A minibinder and its variants against a DinB-like protein

The target is a DinB-like domain-containing protein from Planctomycetia: MSTLAYIRHGLEVSRAMTLALIDDLKDAPMQSPTSKGGNPPLWILGHLAFGEASIVEFVIQGNDNPLAHWKDAFGARQEPSTDLADYPSWDEVRAKSDEVRANTLKFLEGLTDADLETPSKNCPEGREQVMGTIGACCQILTMHPMMHYGQLADSRRMLGREPLQA

The starting design is a helical minibinder of 75 residues: SVLRKYLIGQALSYLVYILNFRAGSNDRDRMREILNDPKDEVYQEMKRFARENFGLTEEEFKQAIRMIKLYLGLE

Structure prediction before any mutation:
Amino acid sequence: MSTLAYIRHGLEVSRAMTLALIDDLKDAPMQSPTSKGGNPPLWILGHLAFGEASIVEFVIQGNDNPLAHWKDAFGARQEPSTDLADYPSWDEVRAKSDEVRANTLKFLEGLTDADLETPSKNCPEGREQVMGTIGACCQILTMHPMMHYGQLADSRRMLGREPLQA
Amino acid sequence: SVLRKYLIGQALSYLVYILNFRAGSNDRDRMREILNDPKDEVYQEMKRFARENFGLTEEEFKQAIRMIKLYLGLE
């Protein structure tokens, strides 16, 4: 298995786990799932798509983020808006999430293993160890959804959904 | 090898999953406690998982812990 094939597999597994945790949470409220915090599922779905497009287009390639207009709704914030009217619909966000992932996979199809060590064009200052190459960015894309799985698990518990253990 | 580097990166991603699942939403103090205490039950769970599923050495696991702290801002 080439290194690129291994990376693509990791992205596919990470996304499959994300969708398994989130696809039955369409009715979750925009409030944090616990008194300790956590982000609501719609925000997590949009935030992951916004971040993936930013990394693949802006950080790696030096292009404008095609989802720049989502910055207010889904950008990094301490507290997401609790007003559902501030957000696109679930179906719209879910469809864009699929589109962004498809574009990521298409970008990877054009690469060889050697390209993984190519420097990112717009690496944030001081983040070179984690975003400084195409390969490092792919690692973040795999890991970023997993940083939110505890929050999704809390939303599942709040709504009486089964834990995804098998 | 180049493949080994990315295999370790995938192990790191699953370790972040375990950490987030055990610490719960936004419990950054608990996450910091786990990552800094080799005697913590969750730390040991993460270490066992990395060894059994990815063959990480002790040094590779310690490096994975350092990277998790960097990614999550828990230094």
């Amino acid at each position: 298995m080439s290194t690129l094939a291994y990376i693509r597999h990791g992205l596919e597994v990470s996304r499959a786990m994300t969708l398994a945790l989130i696809d039955d949470l369409k009715d979750a409220p925009m409030q944090s799932p616990t008194s300790k915090g956590g982000n609501p599922p719609l925000w997590i779905l949009g935030h992951l798509a916004f971040g993936e497009a930013s990394i693949v287009e802006f950080v790696i390639q030096g292009n404008d983020n095609p989802l720049a207009h989502w910055k207010d709704a889904f950008g990094a914030r301490q507290e997401p808006s609790t007003d559902l009217a501030d957000y696109p619909s679930w179906d719209e966000v879910r469809a864009k999430s699929d589109e962004v992932r498809a574009n990521t996979l298409k970008f990877l199809e054009g690469l060889t293993d050697a390209d993984l060590e190519t420097p990112s064009k717009n690496c944030p200052e001081g983040r070179e160890q984690v975003m400084g190459t195409i390969g490092a960015c792919c690692q973040i894309l795999t890991m970023h959804p997993m940083m939110h799985y505890g929050q999704l698990a809390d939303s599942r518990r709040m709504l009486g959904r089964e834990p995804l253990q098998a | 090898s180049v493949l080994r580097k990315y295999l370790i990166g995938q192990a790191l991603s699953y370790l972040v999953y375990i950490l987030n699942f055990r610490a719960g939403s936004n419990d950054r103090d608990r996450m910091r406690e786990i990552l800094n205490d080799p005697k913590d039950e969750v730390y040991q769970e993460m270490k066992r998982f990395a060894r059994e599923n990815f063959g990480l050495t002790e040094e590779e696991f310690k490096q994975a812990i350092r990277m998790i702290k960097l990614y999550l801002g828990l230094e």

The site is largely helical. The binder's first helix runs from a patch around target T3, Y6 and I7, across the methionines M143, M146 and M147, to A153. The following binder loop meets target K36, Q151 and D154, while the fourth helix lies against target Q129, V130 and I140.

All structures and outcomes here are computed predictions, untested by experiment. Each step mutates the incumbent, the best binder so far, and is judged against it.

The first step, S13W, replaces a small first-helix serine that rests against target M143 and M146. The modelled interface deteriorates. The variant has no reliable placement on the target, possibly because an indole is too large for the space between the helices.

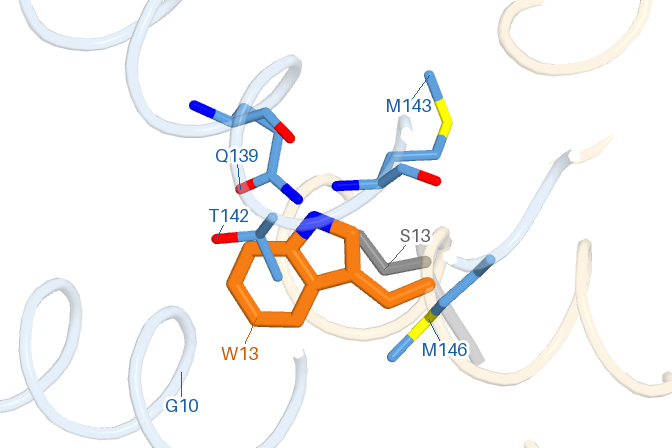
S13W laid onto the earlier pose near target M143 and M146, with the old side chain gray, the new one orange and target residues blue. Each close-up shows one of several predicted models, with close polar atoms joined by dashes; the discussion ignores those that don't recur across predictions.

Y17A, one turn along, removes a ring that touches target M17, M146 and Y149. The modelled interface improves, and this variant becomes the incumbent. Alanine still reaches M146 and Y149, while binder Y14 shifts from target M146 to M17. The tyrosine apparently costs more than its contacts repay.

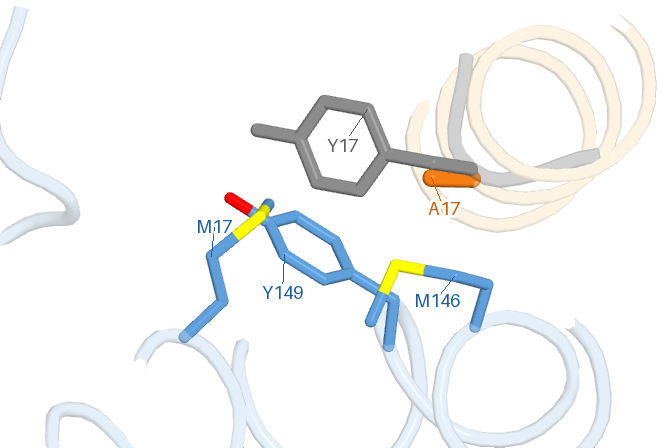
Y17A beside target M17, M146 and Y149.

K5D reverses the charge of a lysine paired with target E117, and in the same step Y71M replaces a fourth-helix ring lying on target V130, I140, M143 and M147. The modelled interface deteriorates sharply, and no dependable pose emerges. Charge repulsion and lost aromatic packing are both plausible causes, which this step cannot separate.

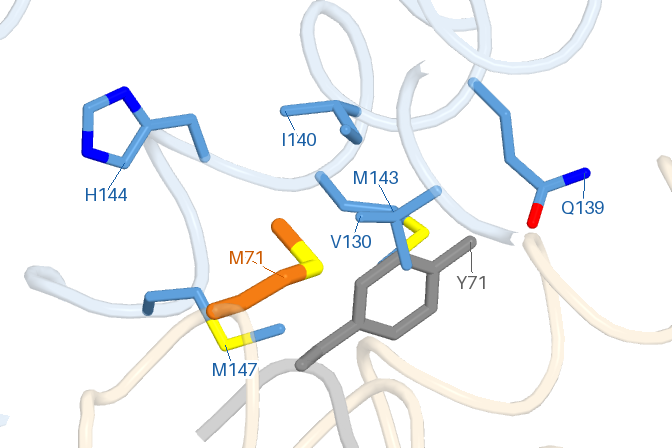
Y71M among target V130, I140, M143 and M147.

Y6L and S13F come together in the first helix. Binder Y6 touches target T3, Y6, I7, L116, G135 and Q139, and binder S13 touches target M143. A large deterioration follows, leaving the binder's position uncertain. Crowding at 13 would agree with the tryptophan result, although losing the tyrosine may also contribute.

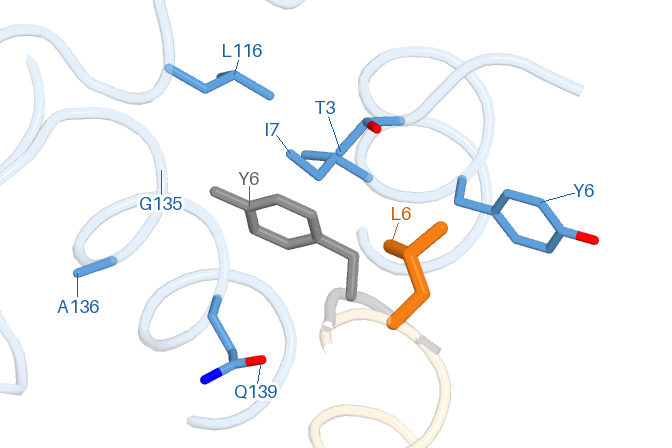
Y6L near target T3, Y6, I7 and L116.

Y6S changes the same tyrosine alone, to a small polar residue. The modelled interface deteriorates markedly. Serine hydrogen-bonds to target T3 and touches target Y6, but loses the rest of the patch, and the salt bridge from binder K5 disappears. One hydrogen bond seems a poor substitute for a broad packing surface.

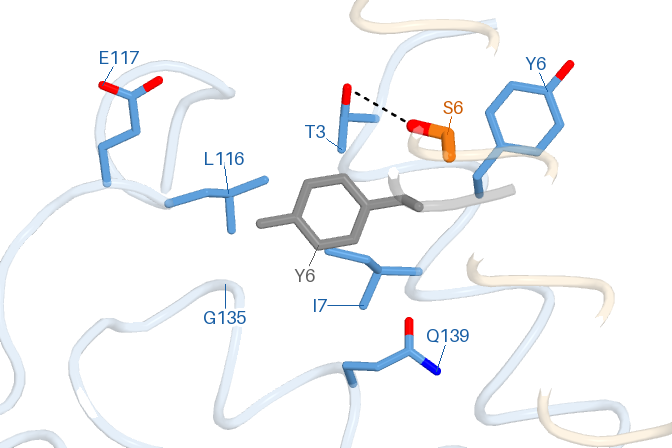
Y6S with target T3, Y6, I7, L116 and E117.

A17F puts a ring where the incumbent's alanine meets target M146 and Y149. The modelled interface is about as good as before, so alanine stays. Phenylalanine adds contact with target M17 to no clear benefit. Since a ring is tolerated, the original tyrosine's drawback may be its hydroxyl, which is costly to bury without a partner.

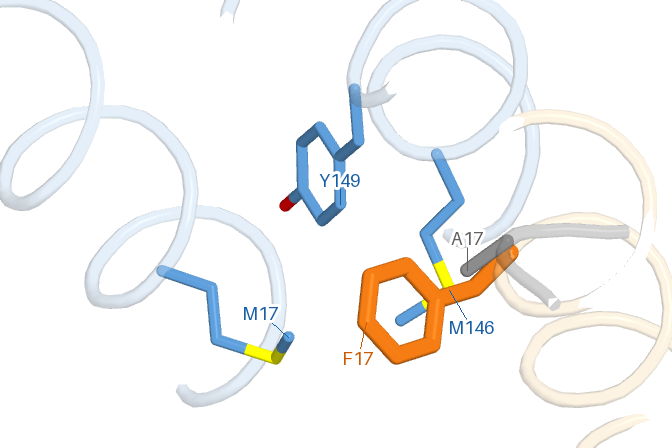
A17F beside target M17, M146 and Y149.

N20Y exchanges a first-helix asparagine, in contact with target M147, for an aromatic residue. Here the modelled interface deteriorates severely. No trustworthy pose is available to show why, though a rigid ring may fit poorly against the target helix.

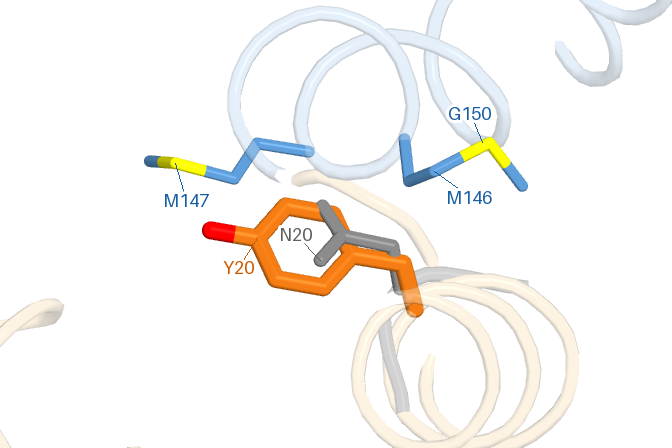
N20Y facing target M146, M147 and G150.

K5H alters the lysine that forms a salt bridge with target E117. The modelled interface holds roughly level, and the incumbent is retained. Histidine gives up the bridge and only grazes target Q139, while binder N26 gains a hydrogen bond to the backbone of target K36. This ion pair appears dispensable.

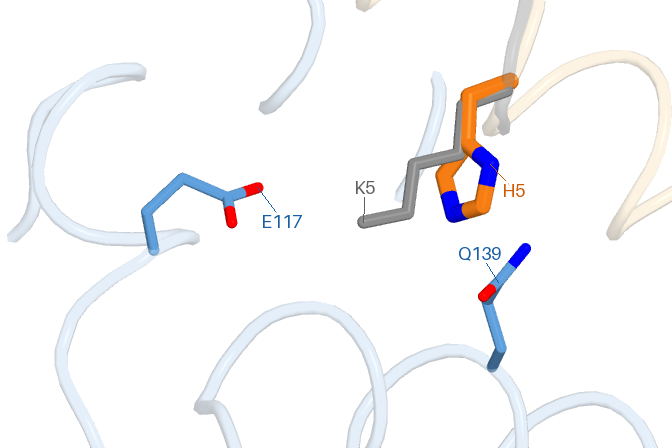
K5H with target E117 and Q139.

D27W replaces the loop aspartate that pairs with target K36. The modelled interface deteriorates. Tryptophan finds no lasting partner, and binder S25 loses contact with target Q151. The charge pair probably helps hold this loop against the target.

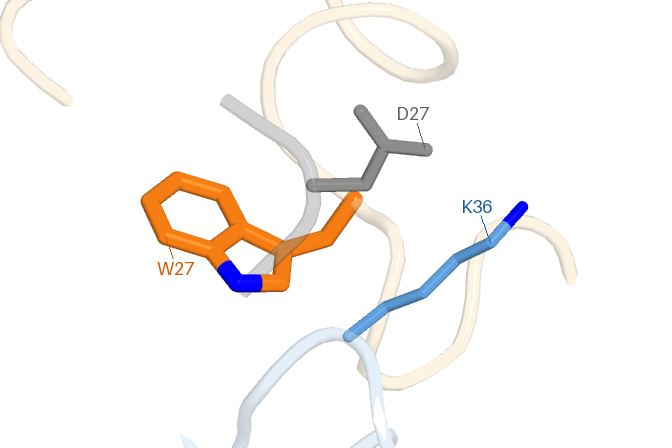
D27W near target K36.

L12A shortens a first-helix leucine lying against target M143. The result is an improved modelled interface, and the mutation joins Y17A in the incumbent. Alanine scarcely reaches M143, and binder M67 loses contact with target Q129. These losses do not explain the gain, though relief of crowding is one possibility.

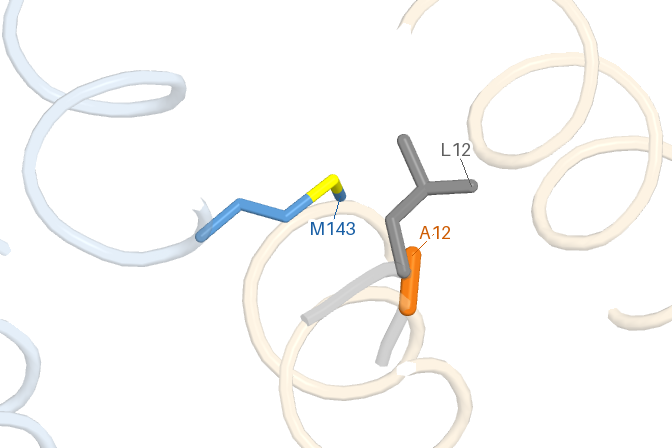
L12A beside target M143.

N20R substitutes a long, positive side chain for the asparagine on target M147. The modelled interface deteriorates greatly. Arginine touches M147 and hydrogen-bonds to its backbone, but binder S25 loses a backbone hydrogen bond to target D154. Accommodating arginine may disturb the adjoining loop, despite some new contacts there.

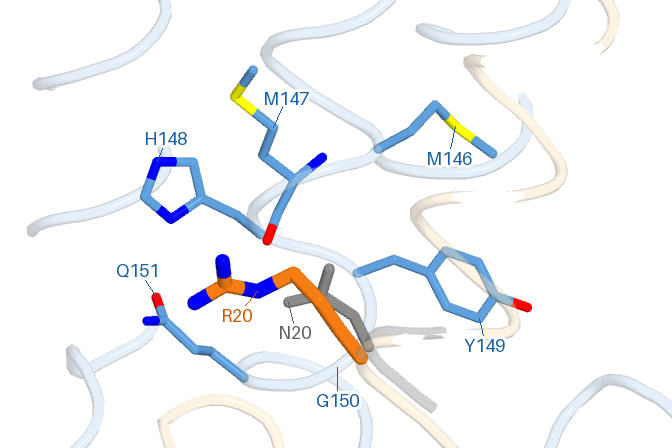
N20R against target M147, G150 and Q151.

V16E places a charge where valine meets target M143, M146 and M147, while L70I reshapes a fourth-helix leucine touching target Q129 and V130. Together they bring a steep deterioration, with no convincing bound arrangement. Burying a carboxylate among methionines is the likelier cause, but neither mutation is tested alone.

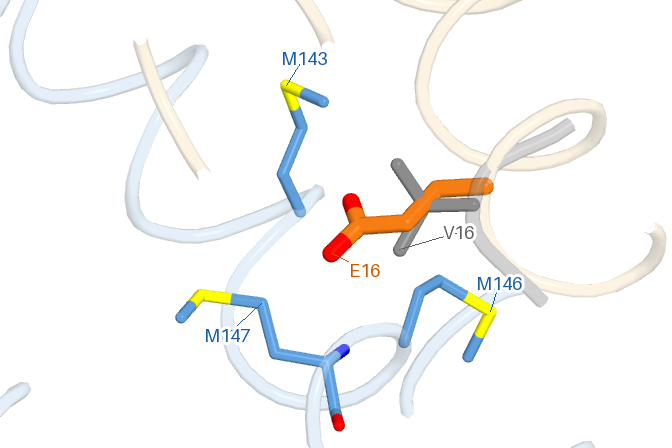
V16E among target M143, M146 and M147.

Y6I puts a branched aliphatic residue in place of the tyrosine on target T3, I7, L116, G135 and Q139. The modelled interface deteriorates. Isoleucine keeps T3, I7 and Q139, adding a backbone hydrogen bond to the last, but misses L116 and G135. It seems to supply only part of the ring's packing.

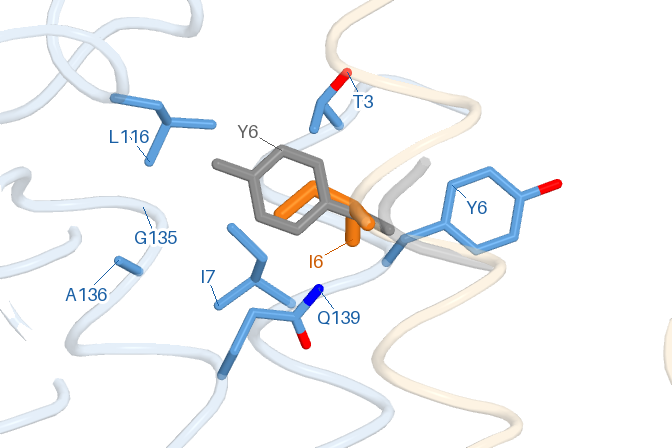
Y6I near target T3, I7, L116 and Q139.

F54A removes a third-helix ring that just brushes target Y6, and L72R replaces a fourth-helix leucine on target M147. The quality of the modelled interface hardly changes, and neither mutation is kept. Alanine makes no persistent contact, whereas arginine still lies against M147, presumably through its aliphatic stem. Both positions look fairly permissive.

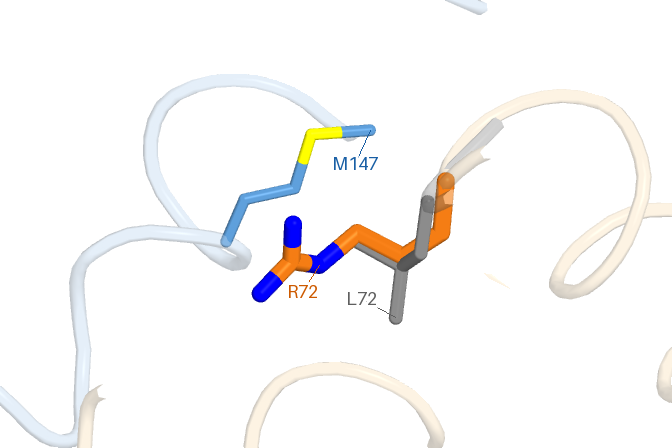
L72R beside target M147.

N20E makes the residue on target M147 acidic, while Y71F removes the hydroxyl from the ring on target V130, I140, M143 and M147. The modelled interface improves, and both mutations enter the incumbent. Glutamate keeps M147, extends to target G150 and Q151, and hydrogen-bonds to Q151. Phenylalanine trades V130 for target H144. The new polar bond, a better seated nonpolar ring, or both could account for the gain.

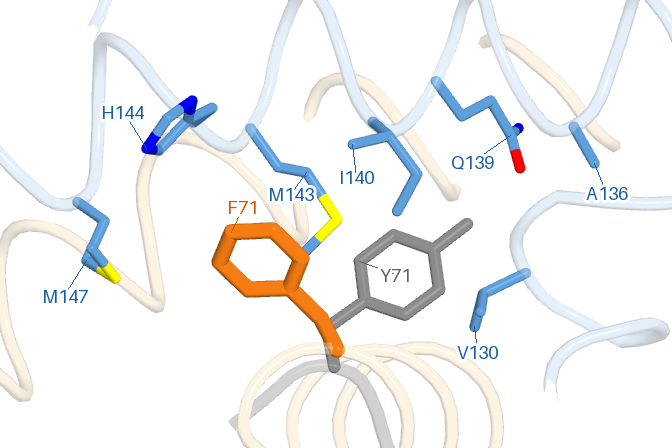
Y71F among target V130, I140, M143, H144 and M147.

Y6W enlarges the ring in the patch around target I7, L116 and G135, and M67S shortens a fourth-helix methionine that skims target Q139 and M143. The modelled interface deteriorates sharply. Tryptophan reaches target C138 but loses target Y6, L116 and G135, and serine has no stable contact. The indole may be the wrong shape for this patch, although M67S could share the blame.

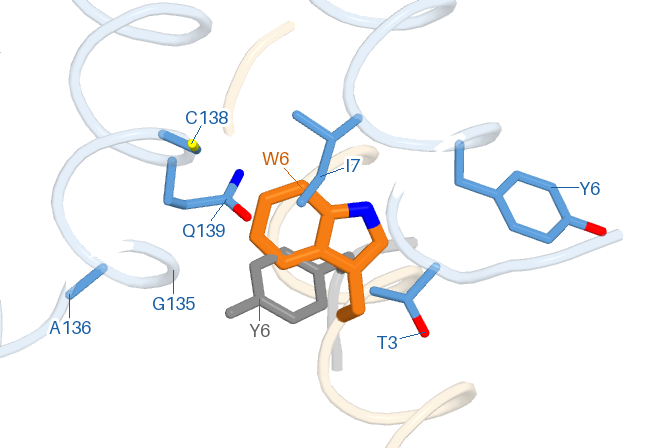
Y6W with target T3, I7, C138 and Q139.

F21Y adds a hydroxyl to the first-helix ring resting on target G150, A153, D154 and R157. The deterioration in the modelled interface is large, and the incumbent stands. Tyrosine makes only glancing contact with A153 and R157, and binder Y6, S13 and Y14 each lose packing. The hydroxyl probably unseats the ring, with effects along the helix.

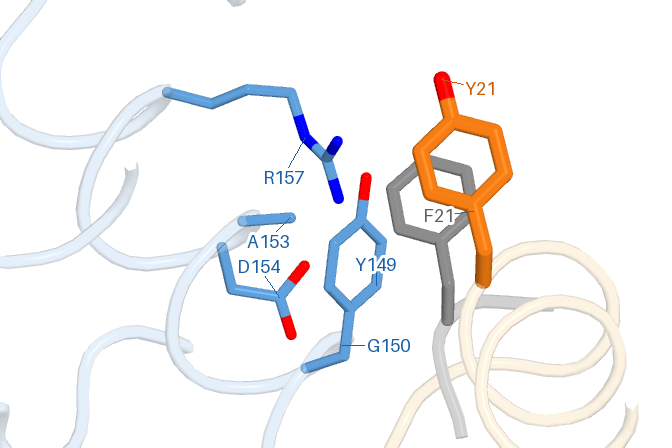
F21Y against target G150, A153, D154 and R157.

The best design overall carries L12A, Y17A, N20E and Y71F, and its confidently predicted interface is far better than that of the start: SVLRKYLIGQAASYLVAILEFRAGSNDRDRMREILNDPKDEVYQEMKRFARENFGLTEEEFKQAIRMIKLFLGLE

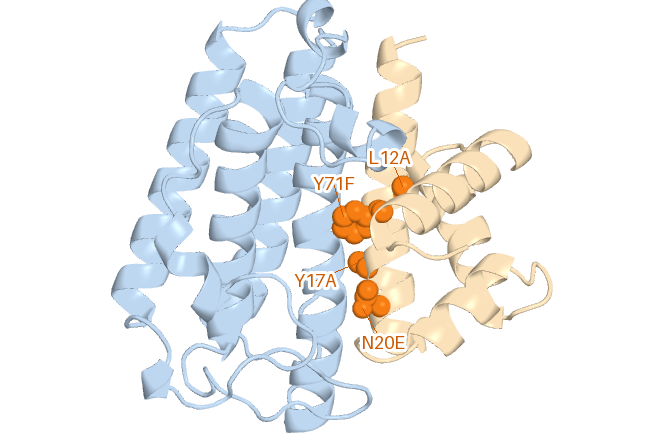
The final complex, with the target pale blue, the binder pale orange and side chains that differ from the start as orange spheres.

The predictions favor a binder whose first helix has an aromatic anchor near each end: tyrosine at 6 for the patch around target I7 and L116, and phenylalanine at 21 over target G150 and A153. Between them, compact residues suit the target methionines, with alanine at 12, serine at 13 and valine at 16. Position 17 accepts alanine or phenylalanine. Glutamate at 20, bonded to target Q151, is favored in combination with phenylalanine at 71, which covers target I140, M143, H144 and M147. Of the binder's salt bridges, the one from D27 appears to matter more than the one from K5.

The models disfavor smaller side chains at binder position 6, tryptophan at 13 or 27, tyrosine or arginine at 20, and a ring hydroxyl at 17 and especially at 21. Acidic residues at 5 and 16 are also suspect, although that evidence comes only from paired mutations.